# Changing a minibinder against a Nitrospira DUF3576 domain-containing protein

Target sequence: MRMIFLLSLVTLTACASLSGSRDHTFVCLYDTVWDATSATMKGYSVTSENKTNGTIETAWVEMEGQARPYGLFGREGFGNRERARLSVVVTNDDNRSSVNVLETRERWHAKGGVKQLATKWWPVEPSEEVMDDITKTLTARLKEKGCEAHP

Starting minibinder: NQEAFRIIRELYRALEGQQDEVDIVDDIVIYLFEQVAEIEAEEGPSEATRRALRILNELDNIIYRLYAIIYNGMEQLRDLSEALFVLQAQNQ

Computed backbone of the complex, before any changes:
């Protein structure tokens, strides 16, 4: 039944630890790490950058999420709307710079009871694919600049 | 740290599972409201249909409270994730 599908989903995601925040440290000058980070984030809808504070923020961007394939009376998944934004902080300590990335993600919940009080954006887990893409791109850019990743 | 965010991810998935279960009960309650309304349209109101509507209203109130609990849990997980993100950035 639906409990069986939920248990299966949980067991499938019990592999490999993934998170909505990634921490990356490089043996590089702050300006070099900042420039690479800023360049990496240009692939997203950046709304603010502050090099002095080391911060980058993006807008909420809507996308299609996975359909919810349930319905007691032939009701299939509703339009599966998700939205996400990214927050990035670049810090420096001596000859090391760290890049911390957080994705905040929400899904539209179309059901809400008679009063529709639950019909709103609900927080959901961050995207592994987005975080993996940022990690890959950032690491590659810094490698090209001769930066050593701190394990 | 990575372990804390892994646990947060697992809790999100558990709460999403509970949300799915409440959605099923909500669908059933809505269906039953529609069935009682159909009976009243065909046969007129009765003591039985009025009692059914009172029970369904009580179930709707319970569904609302269940949604509120789940939403608050998800909101707390987001707040925790944001707090841990800030702490990681401060501590390098």
């Amino acid at each position: 039944m639906r409990m069986i599908f939920l248990l299966s989903l949980v067991t499938l995601t019990a592999c490999a630890s993934l998170s909505g925040s990634r921490d990356h440290t490089f043996v590089c000058l702050y300006d070099t790490v900042w420039d690479a980070t800023s360049a990496t984030m240009k692939g997203y809808s950046v709304t603010s950058e502050n090099k002095t504070n080391g911060t980058i923020e993006t807008a909420w961007v809507e996308m299609e999420g996975q359909a919810r394939p349930y319905g007691l009376f032939g009701r299939e998944g509703f339009g599966n709307r998700e939205r996400a934004r990214l927050s990035v902080v670049v810090t420096n300590d001596d000859n090391r710079s760290s890049v911390n990335v957080l994705e905040t993600r929400e899904r539209w919940h179309a059901k809400g009871g008679v009063k529709q009080l639950a019909t709103k954006w609900w927080p959901v887990e961050p995207s592994e694919e987005v975080m993996d893409d940022i990690t890959k791109t950032l690491t590659a850019r810094l490698k090209e600049k001769g930066c050593e990743a701190h394990p | 740290n990575q372990e804390a965010f892994r646990i947060i991810r697992e809790l999100y998935r558990a709460l999403e599972g509970q949300q799915d279960e409440v959605d099923i009960v909500d669908d059933i309650v809505i269906y039953l409201f529609e069935q009682v309304a159909e009976i009243e349209a065909e046969e007129g109101p009765s003591e039985a249909t009025r009692r059914a509507l009172r029970i369904l209203n009580e179930l709707d109130n319970i569904i609302y409270r269940l949604y509120a609990i789940i939403y608050n849990g998800m909101e707390q997980l987001r707040d925790l994730s944001e707090a841990l993100f800030v702490l990681q950035a401060q501590n390098q």

All structures and binding effects described here were computed, not observed in experiments.

## Step 1: F33K

The F33K substitution was predicted to enhance affinity for the target greatly. Neither side chain at this first-helix position touched the target consistently. Elsewhere, binder D26 gained a salt bridge to target K111 and binder I24 met target G71, while binder Q19 lost its hydrogen bond to target R68. The benefit may have been indirect, and these contacts did not explain its size. This design became the current lead.

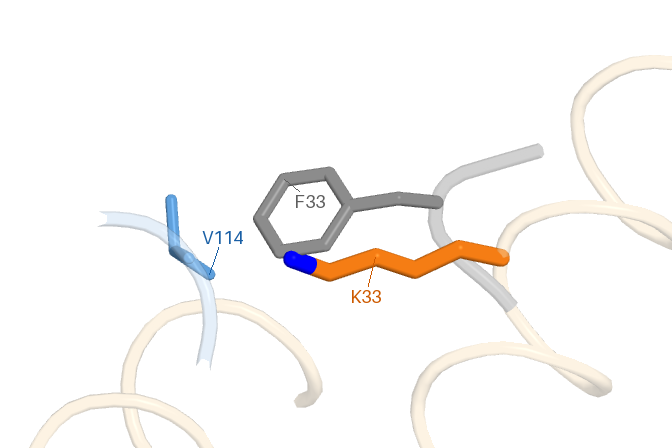
F33K near target V114, with the old side chain gray, the new one orange and target residues blue. Dashes in these pictures mark polar contacts in a single prediction; the text goes by what most predictions agree on, which may be fewer bonds.

## Step 2: D27L and F85I

What D27L and F85I together produced was much weaker predicted binding, with no reliable placement on the target. Binder D27 had formed a salt bridge with target K111 and a hydrogen bond to the L72 backbone, both impossible for a leucine side chain. Binder F85 had rested against target strand residues S87 to V89 and N100 to L102. Either loss could have mattered, and both changes were dropped.

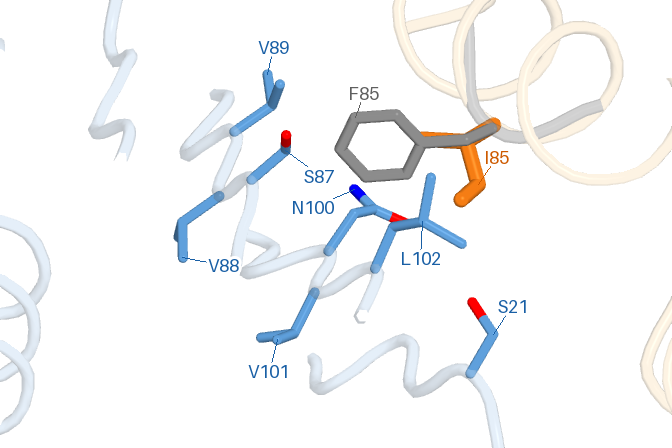
F85I laid onto the earlier pose, with target S87 to V89 and N100 to L102.

## Step 3: Q19L

If Q19L went ahead, the current lead was expected to remain by far the better binder. Binder Q19 had hydrogen-bonded to target R107 while lying against H109 and W122. The leucine variant could not be positioned with confidence, perhaps because this site needed a polar amide. Glutamine stayed.

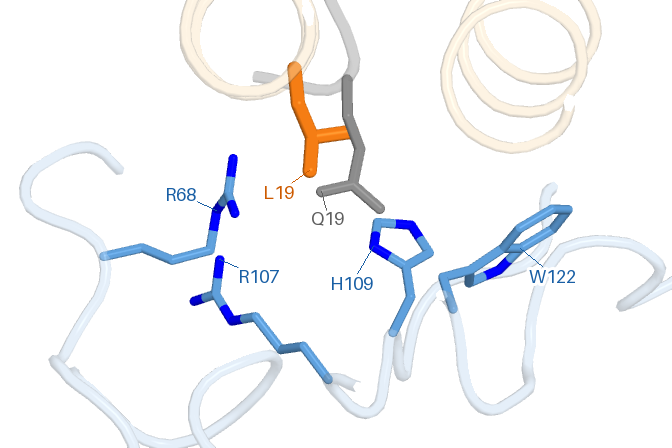
Q19L with target R68, R107, H109 and W122.

## Step 4: D23Y

In the presence of D23Y, modelled binding appeared diminished. Binder D23 had hydrogen-bonded to target H109 beside K111. Tyrosine gave up that bond, instead reaching target G77, F78 and the E76 backbone. Binder E16 also lost its salt bridge to target R68. Despite new contacts, the bulky ring seemed to suit this basic patch less well than a small acid, and it was discarded.

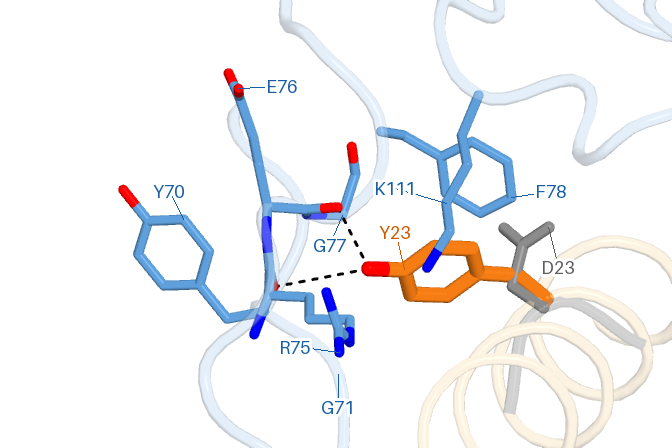
D23Y with target E76, G77, F78 and K111.

## Step 5: Y64R

The Y64R substitution sharply reduced predicted affinity. Arginine, on the binder's second helix, touched target L117 as tyrosine had, but the binder shifted, separating its D60 from target V114 and its Y71 from target P123. Positive charge may have been unwelcome beside a target loop bearing K111 and K115. The current lead was unchanged.

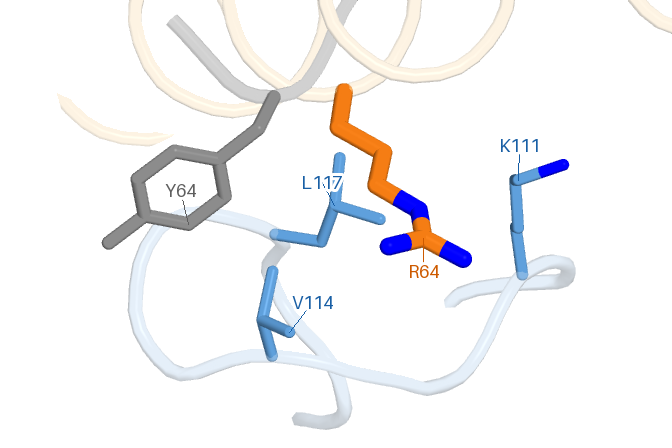
Y64R with target K111, V114 and L117.

## Step 6: E75P

What E75P produced was far weaker computed binding, without a dependable model of the complex. Binder E75 had only grazed target P123, so little direct contact was at stake. More likely, proline, which lacks a backbone amide hydrogen, disturbed the helix carrying the binder's contact residues M74 and R78. It was rejected.

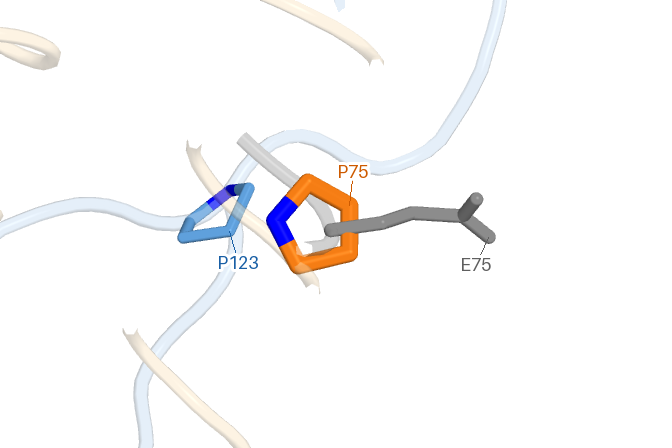
E75P beside target P123.

## Step 7: Y12I and D60E

If Y12I and D60E went ahead, the current lead was predicted to be roughly matched. Binder Y12 had spanned target P123 to E125, whereas isoleucine reached only V124. Either acid at binder position 60 touched target V114. New contacts from binder R9 to target P126, and from binder E16 to target V124 and the E125 backbone, may have compensated. Neither change was kept.

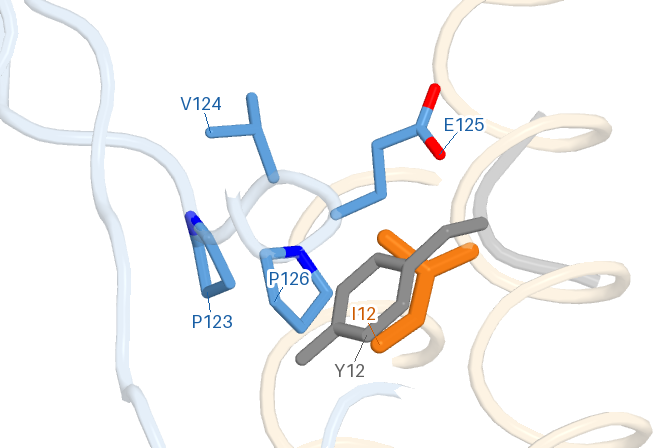
Y12I with target P123 to P126.

## Step 8: F85P

In the presence of F85P, predicted binding appeared severely diminished, and no trustworthy binding arrangement emerged. Proline removed the binder's aromatic ring from the target strands around V89 and L102, and probably distorted the second helix too. Phenylalanine was retained.

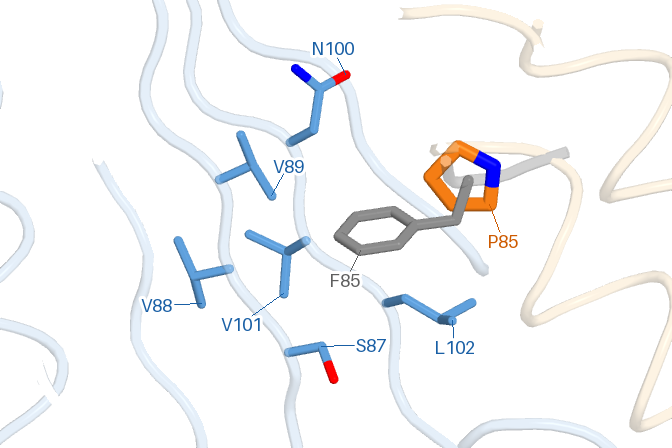
F85P laid onto the earlier pose, with target S87 to V89 and N100 to L102.

## Step 9: Y64E

The Y64E substitution enhanced predicted affinity. Where binder Y64 had leaned on target L117, glutamate contacted target K115 and hydrogen-bonded to the backbone of V114 and K115. A carboxylate can accept bonds from exposed backbone amides, which plausibly suited this lysine-bearing loop better than tyrosine or arginine had. This design became the current lead.

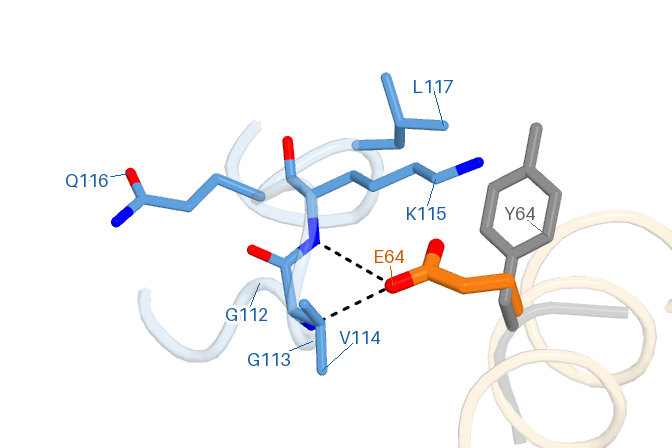
Y64E beside the target loop from G112 to L117.

## Step 10: Q2K

What Q2K produced was essentially unaltered predicted binding. Binder Q2, at the start of the first helix, had merely brushed target S19 and G20, and lysine made no lasting contact. The position seemed peripheral, and the change was not adopted.

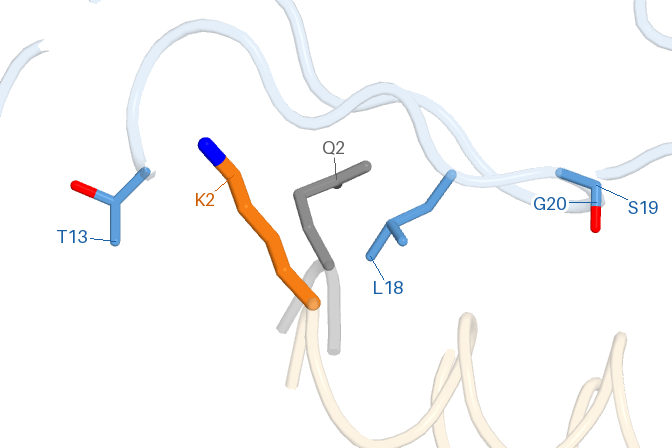
Q2K near target L18, S19 and G20.

## Step 11: R13V and I24D

If R13V and I24D went ahead, the current lead was expected to be outperformed. Binder V13 scarcely reached target E125, giving up arginine's salt bridge, and binder E16 now sat near that like charge. Binder D24 kept isoleucine's contact with target G71, but both it and binder D27 lost touch with L72. The extra acid may have complemented the target's basic loops, though the contacts did not explain the gain, and neither change was tested alone. Both entered the current lead.

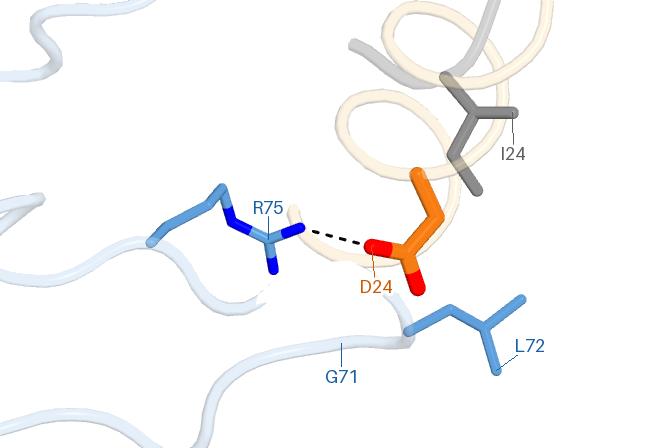
I24D with target G71, L72 and R75.

## Step 12: F85Y

In the presence of F85Y, computed binding appeared diminished. Of phenylalanine's broad footprint on the target strands, tyrosine kept only L102. Binder A89 also lost target V89, and binder R9 no longer lay against target E128. The added hydroxyl may have been hard to accommodate, consistent with a close, nonpolar fit. The change was set aside.

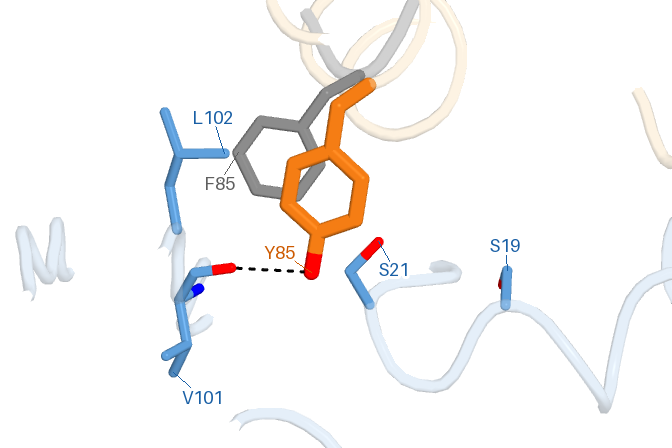
F85Y, with the old binder laid onto the new pose, near target V101 and L102.

## Step 13: R9M

The R9M substitution was about neutral with respect to predicted affinity. Binder R9 had formed a salt bridge with target E128 and a hydrogen bond to the P126 backbone. Methionine made neither, but lay along target S19, E125, P126 and E128, suggesting that a long side chain's surface contact could substitute for them. The current lead kept arginine.

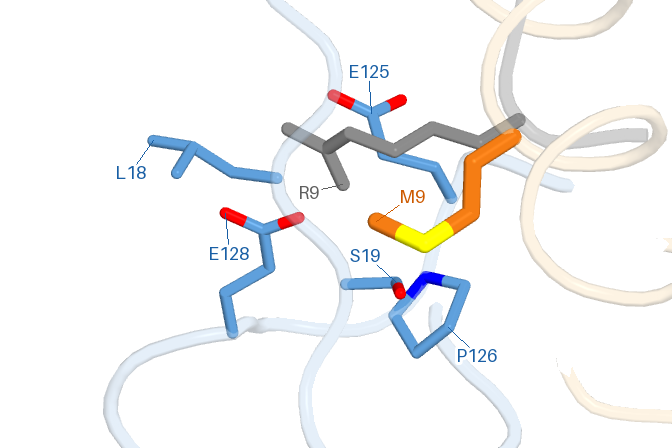
R9M with target S19, E125, P126 and E128.

## Step 14: E3Y and Y67Q

What E3Y and Y67Q together produced was weaker modelled binding. Binder position 3 had no persistent target contact with either residue. Binder Y67 had touched target H109, A118 and W122, but glutamine kept only A118, and binder E64 lost its bond to the target K115 backbone. Losing the ring at 67 was the likelier cause, though it was not tested separately. Both changes were dropped.

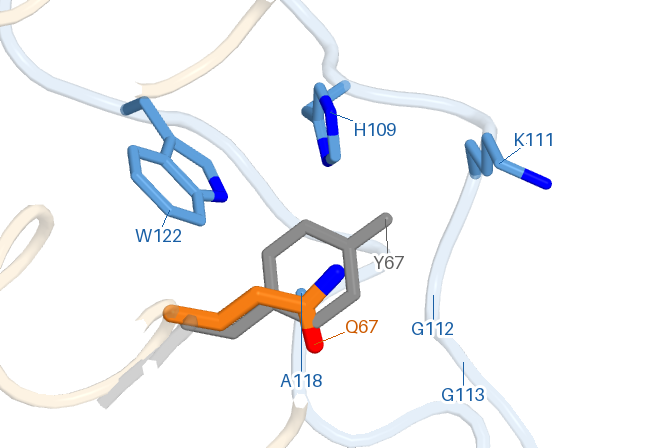
Y67Q with target H109, A118 and W122.

## Step 15: E64Q

If E64Q went ahead, the current lead was predicted to be about equalled. Binder Q64 exchanged glutamate's hydrogen bond to the target K115 backbone for one to G112. Bonding to this loop's backbone therefore seemed more important than negative charge itself. Glutamate stayed.

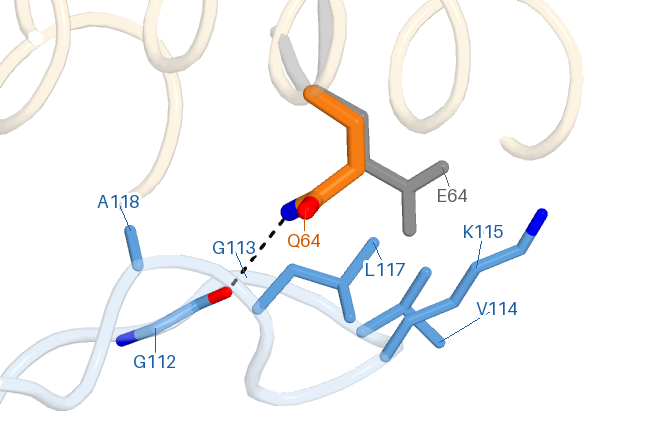
E64Q with target G112 to K115.

## The resulting design

The best design came from step 11 and carried R13V, I24D, F33K and Y64E. Its interface was modelled confidently, and it was predicted to bind far better than the starting minibinder.

Final sequence: NQEAFRIIRELYVALEGQQDEVDDVDDIVIYLKEQVAEIEAEEGPSEATRRALRILNELDNIIERLYAIIYNGMEQLRDLSEALFVLQAQNQ

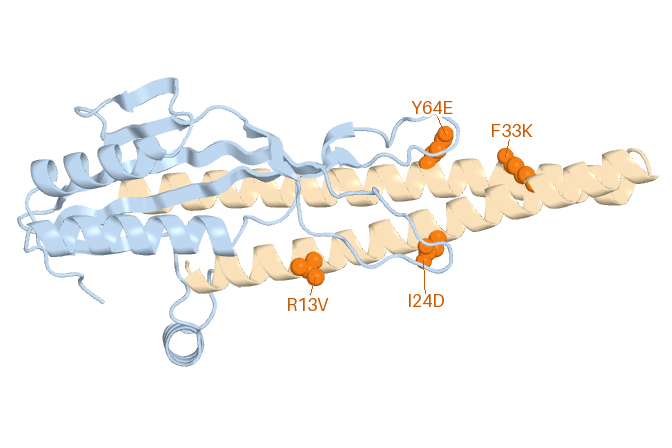
The final complex, with the target pale blue, the binder pale orange and changed side chains as orange spheres.

## What the target wanted from a binder

The predictions favored an acidic, polar first helix facing the target's basic residues. Binder E16 paired with target R68 and R107, D23 with H109, D26 with K111, and D27 with R75 and K111. Glutamine was preferred to leucine at binder position 19, and aspartate to tyrosine at 23.

On the second helix, they favored phenylalanine at 85 against the target strands, and glutamate or glutamine at 64 to engage the target's G112 to K115 loop. Binder Y67, I70, Y71 and M74 gathered around target W122, while binder R78 paired with target E106. Of these, only Y67 was varied, in a pair of changes that fared worse.

Binder positions 2 and 9, and 12 and 60 together, tolerated the changes tried. Lysine at 33 helped without steady target contact, and V13 and D24 helped as a pair. The predictions argued against proline at 75 or 85, arginine at 64, tyrosine at 85, and combining D27L with F85I.